An arginine stands at the start of a helix in the target, an acylphosphatase from Dothideomycetes, just beyond a short loop. That helix and loop form much of the site for a helical minibinder of 89 residues.

Target sequence: MSKRISYKVNGKVQGVCFRAYTVEEANKLGVTGYVKNAADGTVTGEAQGDDKKIQEFVQWLNKGPSAARVSGVEHSDIEPKQGEDGFKQ

Starting binder sequence: SRMRELERELVAIAQEKLREVAAKWGVTKVSNNMKDDIAEAAIFGGEARLERILRKYSPRDAEMMREAYELMLPEIEALRAELAALRAQ

A model of the two together, with the target as the first chain:
């Protein structure tokens, strides 16, 4: 059963290639969804996969790419999508 | 680690060159999306990736970004090659 989350990454997280690295990590894990830069300076998106893959994805978000300084990740469960293919930025 | 140092340096060079070229073009604001995208081009490279990135922008912004990319190439080629070698390990 797939789990879907919405997420918000706080910190020094824009302008540091966060989106490209998130796509790379999502593809490696087999997680579908999307990532974007939000107007408030955060990185946000949605991610879907089995429980273990979502746990690993959130774990990675808390670390982020080398140039980022992540201060926290907020996430909550949302309704799964059907037929989603790949992870987009 | 050495990989993290290379990634941070590539991001810094990309942002520096984008800011330099934007100033030459009289562009007063460079979006965080544009900063992310030019850093992605610096780190991952490839003509196909650059073209996909630039299609997201107006012809004027795309030309400015291409100029910044070309300006950074002499400084990033060795760094990108070293990063790719480390990532292959």
């Amino acid at each position: 059963m797939s789990k879907r989350i919405s997420y918000k990454v706080n910190g020094k997280v824009q302008g540091v290639c966060f989106r490209a690295y998130t796509v790379e990590e999502a593809n490696k894990l087999g997680v579908t969804g999307y990532v974007k830069n939000a107007a408030d300076g955060t990185v946000t998106g949605e991610a879907q996969g089995d429980d273990k893959k979502i746990q690993e994805f959130v774990q990675w978000l808390n670390k982020g790419p080398s140039a980022a300084r992540v201060s926290g990740v907020e996430h909550s469960d949302i309704e799964p999508k059907q037929g989603e293919d790949g992870f987009k930025q | 680690s050495r990989m993290r140092e290379l990634e941070r340096e590539l991001v810094a060079i990309a942002q520096e060159k984008l800011r330099e070229v934007a100033a030459k073009w009289g562009v007063t604001k460079v979006s965080n999306n544009m900063k992310d995208d030019i850093a992605e081009a610096a780190i991952f490279g490839g003509e196909a990736r650059l073209e996909r990135i630039l299609r997201k922008y107006s012809p004027r912004d795309a030309e400015m970004m291409r100029e910044a990319y070309e300006l950074m190439l002499p400084e990033i080629e060795a760094l990108r090659a070293e990063l790719a070698a480390l990532r292959a390990q």

The arginine is Arg19, and the loop runs from Gln14 to Cys17. The binder's second helix lies across both, while its first helix meets target Tyr21, Ser66 and Ala67. Nothing here is measured: the structures and the effects on binding are a prediction model's estimates, presumably sensible ones. Each variant is made from the best design so far, called the baseline, and compared with it.

## Variant 1: F44H

Q: What happens when histidine replaces Phe44 in the binder's second helix?

A: Predicted affinity is much lower. Phe44 rests against target Tyr21, whereas the histidine variant has no reliable placement on the target. Histidine is smaller and more polar, so it may be a poor substitute in a hydrophobic contact.

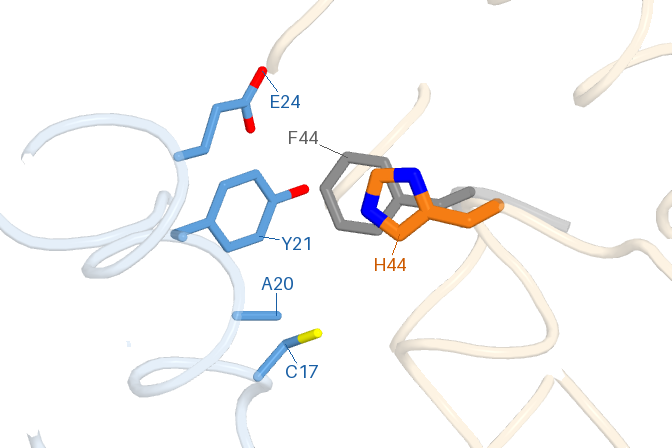
F44H, with the old side chain in gray, the new one in orange, and target Cys17, Ala20, Tyr21 and Glu24 in blue. Dashes in these pictures mark polar contacts in a single prediction; some don't hold up in repeat predictions, and the text doesn't count them.

## Variant 2: N32H

Q: How does histidine fare in place of binder Asn32, in the same helix?

A: Computed binding goes down sharply. Asn32 lies against target Gln14 and hydrogen bonds to it. With histidine, the bound arrangement becomes uncertain, perhaps because the ring cannot reproduce the fit of the compact amide.

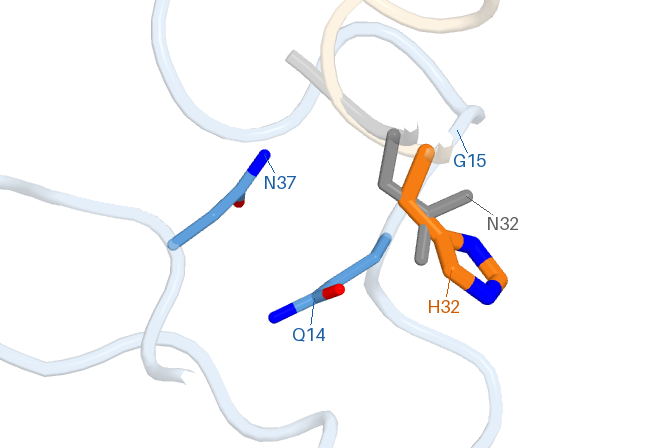
N32H beside target Gln14, Gly15 and Asn37.

## Variant 3: F44R

Q: What does arginine do at binder position 44?

A: It brings a large predicted loss. The phenyl ring that meets target Tyr21 is gone, and no dependable complex emerges. Together with F44H, this suggests that the spot prefers a nonpolar side chain to a polar or charged one.

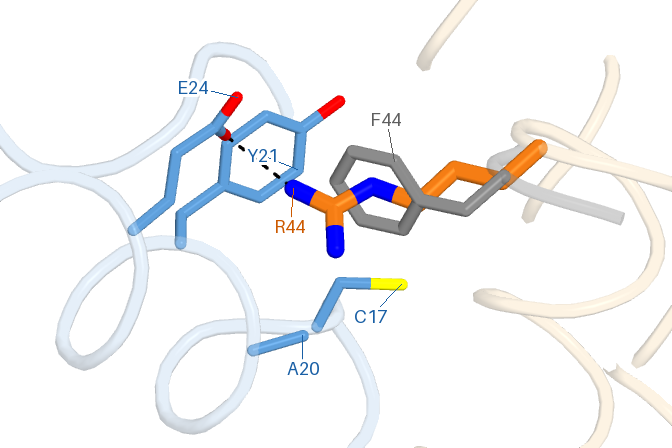
F44R with target Cys17, Ala20, Tyr21 and Glu24.

## Variant 4: R8M

Q: What follows when Arg8, in the binder's first helix, becomes methionine?

A: Predicted affinity is about the same, so the baseline stays. Arg8 lies against target Ser66 and Ala67, while methionine touches only Ala67. The positive charge appears dispensable here.

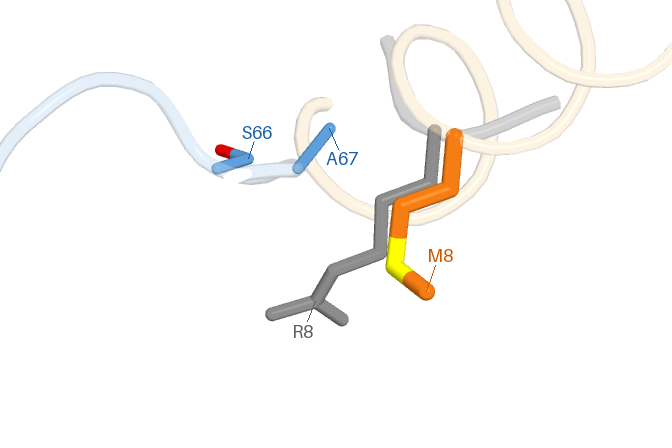
R8M near target Ser66 and Ala67.

## Variant 5: N33Y

Q: What is the effect of tyrosine in place of Asn33, in the binder's second helix?

A: The predicted effect is neutral, and the mutation is not kept. Asn33 hydrogen bonds to target Asn37 and, through its own backbone, to Arg19. Tyrosine instead leans on both and bonds to the backbone of Asn37, while binder Arg8 loses touch with target Ala67. The new packing may roughly offset what is lost.

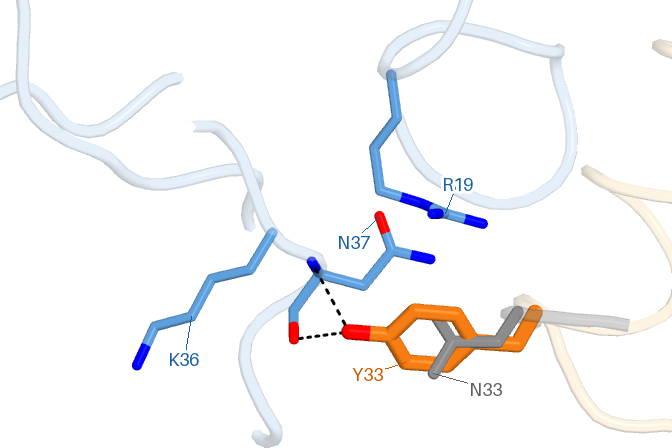
N33Y among target Arg19, Lys36 and Asn37.

## Variant 6: R8Y/D36Y

Q: What if binder Arg8 and Asp36, in the first and second helices, both become tyrosine?

A: Computed binding goes far down. In the baseline, Arg8 touches target Ser66 and Ala67. Asp36 hydrogen bonds to the backbone of target Gly15, Val16 and Cys17, bonds to Asn37 and forms a salt bridge with Arg19. The variant cannot be placed with confidence. Swapping that closely held carboxylate for a bulky ring is the likelier cause, though the mutations are not separated.

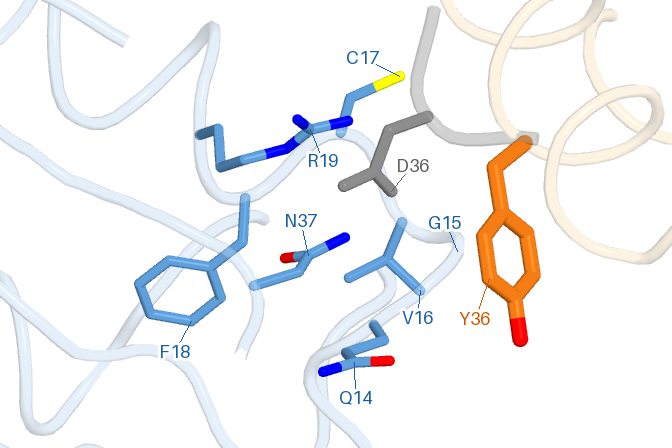
D36Y with the target stretch from Gln14 to Arg19, and Asn37.

## Variant 7: N33D

Q: How does aspartate fare in place of binder Asn33?

A: Predicted affinity is higher, and N33D enters the baseline. Aspartate keeps the hydrogen bonds to target Arg19 and Asn37 and adds a salt bridge with Arg19. Because its shape is nearly that of asparagine, the added negative charge probably explains the gain.

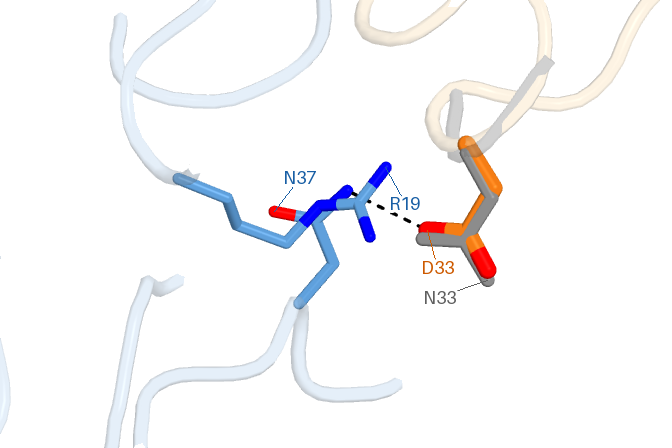
N33D beside target Arg19 and Asn37.

## Variant 8: Q15N/A48K

Q: What comes of shortening Gln15 to asparagine in the binder's first helix while changing Ala48 to lysine in its third?

A: The result is a large predicted gain, and both mutations are carried forward. Asn15 hydrogen bonds to the backbone of target Gly15, just as glutamine does, and position 48 has no lasting target contact in either form. Elsewhere, binder Phe44 now reaches target Glu24. These modest changes do not explain so large an effect, and neither mutation can be credited alone.

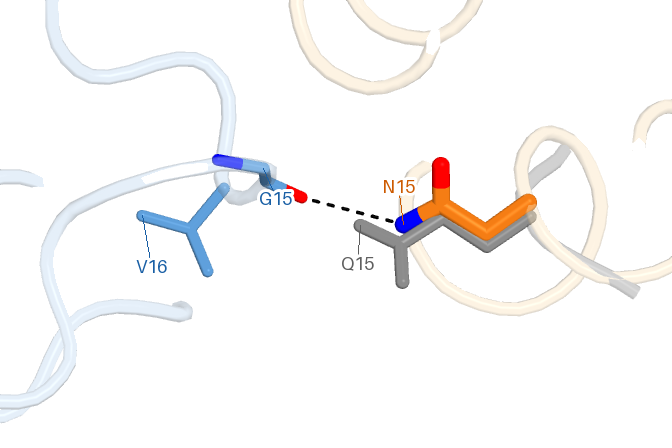
Q15N next to target Gly15 and Val16.

## Variant 9: D33N

Q: In this new baseline, what happens when binder Asp33 returns to asparagine?

A: Computed binding goes down, so Asp33 stays. The hydrogen bonds survive, but the salt bridge with target Arg19 disappears, as does the contact between binder Phe44 and target Glu24. The reversal supports the inference that charge matters at position 33.

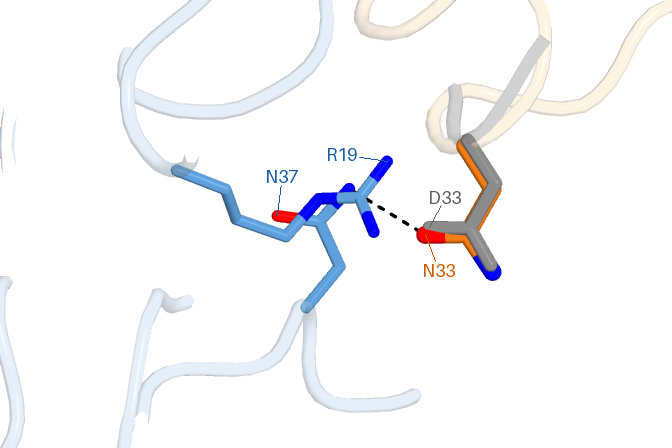
D33N with target Arg19 and Asn37.

## Variant 10: R8P

Q: What does proline do in place of binder Arg8?

A: The predicted effect is strongly negative. In this baseline, Arg8 sits against target Ser66 and Ala67 and bonds to the Ser66 backbone, whereas proline only grazes them. Proline lacks the backbone hydrogen that a helix uses, so it may distort the first helix.

Wider shifts fit that reading. Binder Arg4 leaves Ser66 for a salt bridge with target Glu24, binder Phe44 and Arg87 lose Glu24, and binder Glu7 gains bonds to the backbone of Ser66 and Ala67.

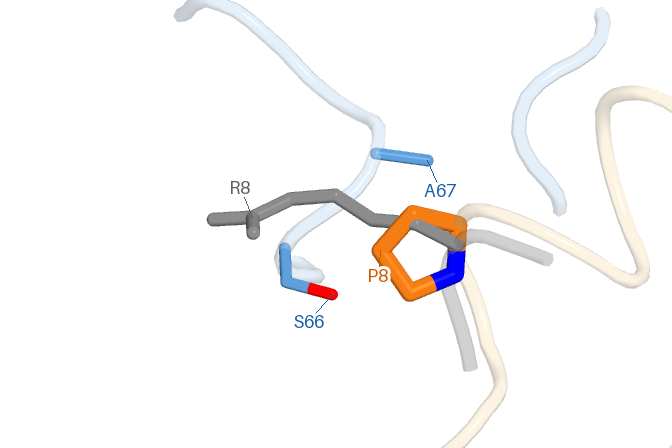
R8P beside target Ser66 and Ala67.

## Variant 11: E7L/D37E

Q: How does the binder respond when Glu7 in its first helix becomes leucine and Asp37 in its second becomes glutamate?

A: Its predicted affinity is far lower. Glu7 rests on target Tyr21 and hydrogen bonds to Tyr21 and Ser66, while Asp37 forms a salt bridge with target Arg19. The variant has no trustworthy bound structure. Leucine's side chain cannot make those hydrogen bonds, and the longer glutamate may misplace its charge, so either or both could be responsible.

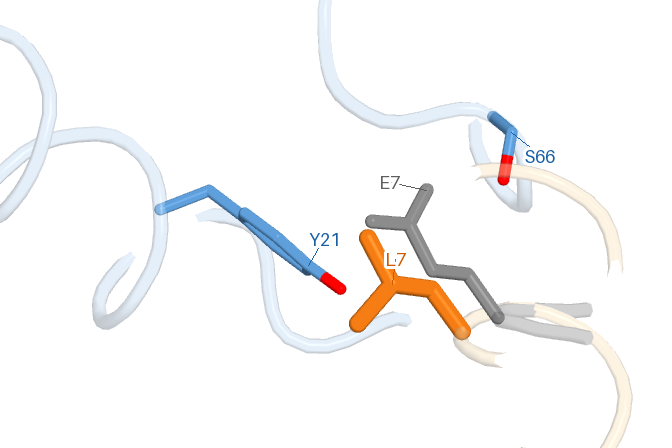
E7L near target Tyr21 and Ser66.

## Variant 12: R8L

Q: What about leucine at binder position 8?

A: Computed binding is essentially unchanged, and Arg8 remains. Leucine preserves the packing against target Ser66 and Ala67. It gives up the hydrogen bond to the Ser66 backbone, but binder Arg4 picks one up. As with methionine, a helix-friendly chain with some reach seems sufficient.

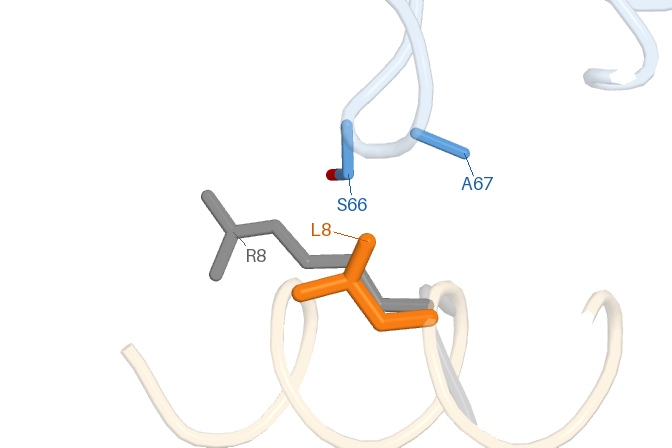
R8L with target Ser66 and Ala67.

## Variant 13: K35F

Q: What follows when phenylalanine replaces Lys35 in the binder's second helix?

A: Computed binding goes up, and K35F joins the baseline. Lysine lies against target Gly15, while phenylalanine hardly meets it, so the contacts do not explain the gain. The ring might help steady the binder itself, but that is conjecture.

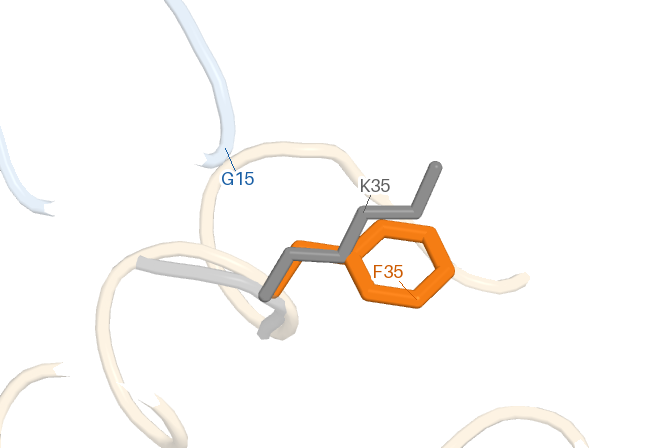
K35F near target Gly15.

## Variant 14: V11I

Q: What is the effect of isoleucine in place of Val11, in the binder's first helix?

A: A large predicted loss follows. Valine fits against both target Val16 and Ala67, but isoleucine keeps only Val16. Binder Arg8 also stops packing against target Ser66, and binder Ile43 against target Cys17. The space may be so snug that an extra methyl group pushes neighbouring contacts apart.

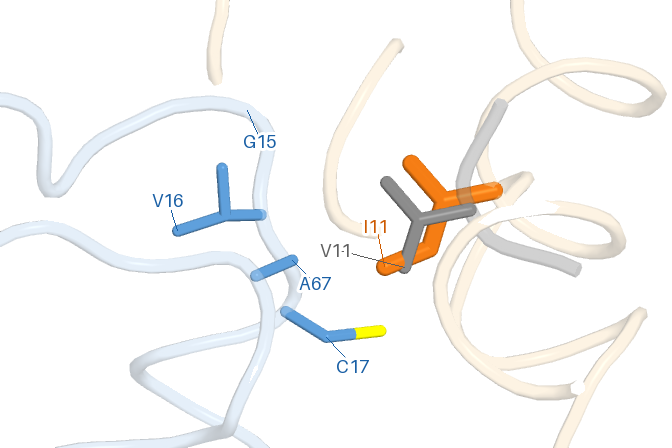
V11I among target Gly15, Val16, Cys17 and Ala67.

## Variant 15: E40Y/F44A

Q: What if Glu40 becomes tyrosine and Phe44 becomes alanine, both in the binder's second helix?

A: Predicted affinity ends up much lower. Glu40 touches target Ala20 and hydrogen bonds to Gln89; tyrosine keeps Ala20 and adds Cys17 but loses the bond. Phe44 by now covers target Ala20, Tyr21 and Glu24, none of which alanine holds. Binder Ala39 and Ile43 also come away from Cys17, and binder Glu7 no longer rests on Tyr21. Harm from removing the phenyl ring would fit the earlier results at position 44, though E40Y may contribute.

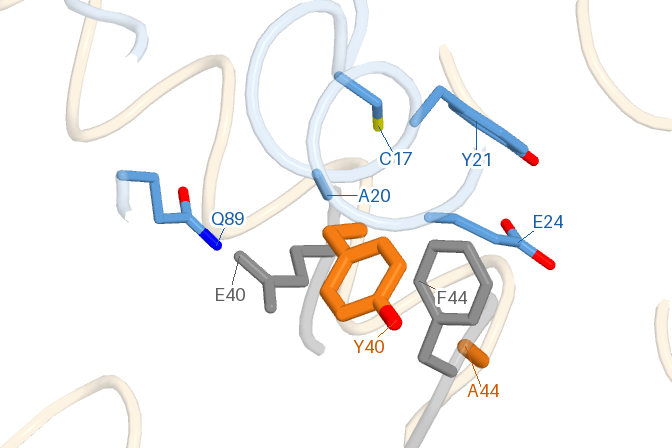
E40Y/F44A with target Cys17, Ala20, Tyr21, Glu24 and Gln89.

## Variant 16: D36Q

Q: How does glutamine fare in place of binder Asp36?

A: Computed binding goes down steeply. Asp36 engages the target backbone from Gly15 to Cys17 along with Arg19 and Asn37, while the glutamine variant finds no convincing position. In acylphosphatases, this loop and arginine cradle the substrate's phosphate. A short, negative carboxylate plausibly imitates that group in a way that a longer, neutral amide cannot.

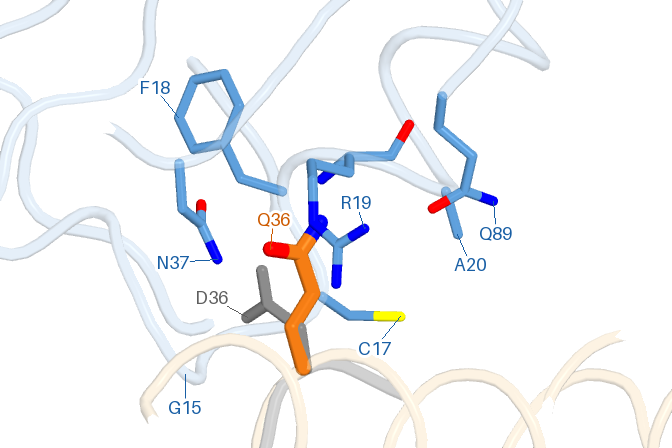
D36Q, laid onto the earlier design's pose, with target residues including Gly15, Cys17, Arg19 and Asn37.

## Variant 17: R8S/A39L

Q: What happens with serine for binder Arg8 together with leucine for Ala39, in the binder's second helix?

A: The predicted effect is negative. Serine only brushes target Ala67, where arginine meets both Ser66 and Ala67. Leucine keeps alanine's contact with target Cys17 and adds Val16.

Elsewhere, binder Glu7 gains bonds to the backbone of Ser66 and Ala67, but binder Val11 loses Ala67, binder Asp33 loses its backbone bond to target Arg19, and binder Arg4 nears the like charge of target Arg69. Either lost packing at position 8 or crowding at position 39 could account for the result.

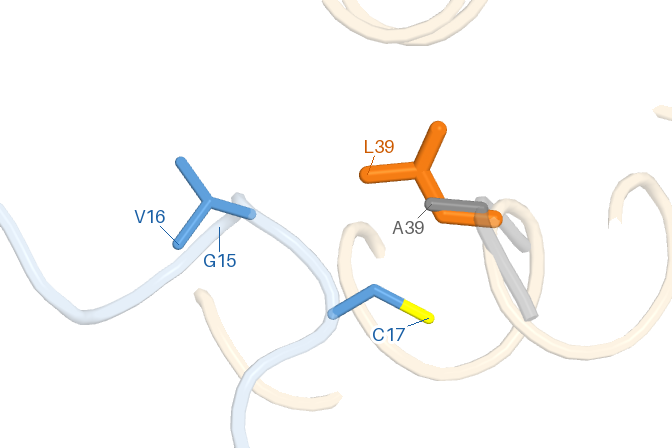
A39L beside target Gly15, Val16 and Cys17.

## The best design

The best design overall is variant 13, which carries Q15N/N33D/K35F/A48K. Its predicted affinity is much higher than that of the starting binder, and its interface is modelled with confidence.

Final binder sequence: SRMRELERELVAIANEKLREVAAKWGVTKVSNDMFDDIAEAAIFGGEKRLERILRKYSPRDAEMMREAYELMLPEIEALRAELAALRAQ

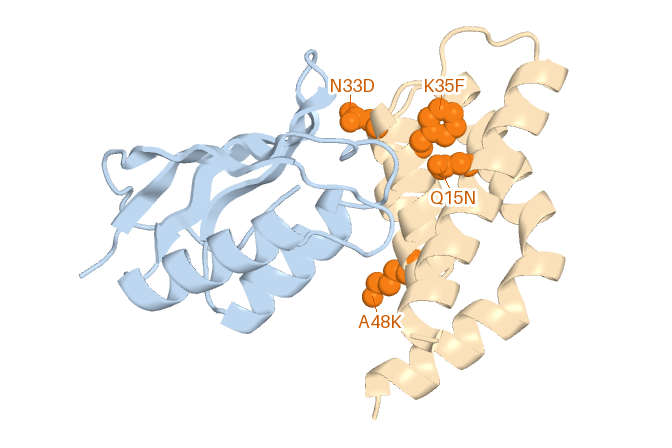
The whole final complex, with the target in pale blue, the binder in pale orange and the side chains of Q15N/N33D/K35F/A48K as orange spheres.

## What this target wants

The predictions favor negative charge around target Arg19. Binder Asp36 sits at the centre, bonded to the loop backbone, with Asp33 and Asp37 also pairing with the arginine. At position 33, aspartate is preferred to asparagine in both backgrounds tried. Nearby, the small amide of binder Asn32 suits target Gln14.

Around target Tyr21, they favor the nonpolar ring of binder Phe44. Binder Glu7 and Glu40 supply hydrogen bonds in this region, although neither is tested alone. Between target Val16 and Ala67, the favored fit is a valine at binder position 11. Position 8 is more forgiving, accepting arginine, methionine or leucine. Phe35 and the Asn15/Lys48 pair are also favored in the binder, for reasons the contacts leave open.

The predictions argue against neutral or bulky replacements for Asp36, histidine at position 32, polar or charged side chains at 44, extra bulk at 11 and proline at 8.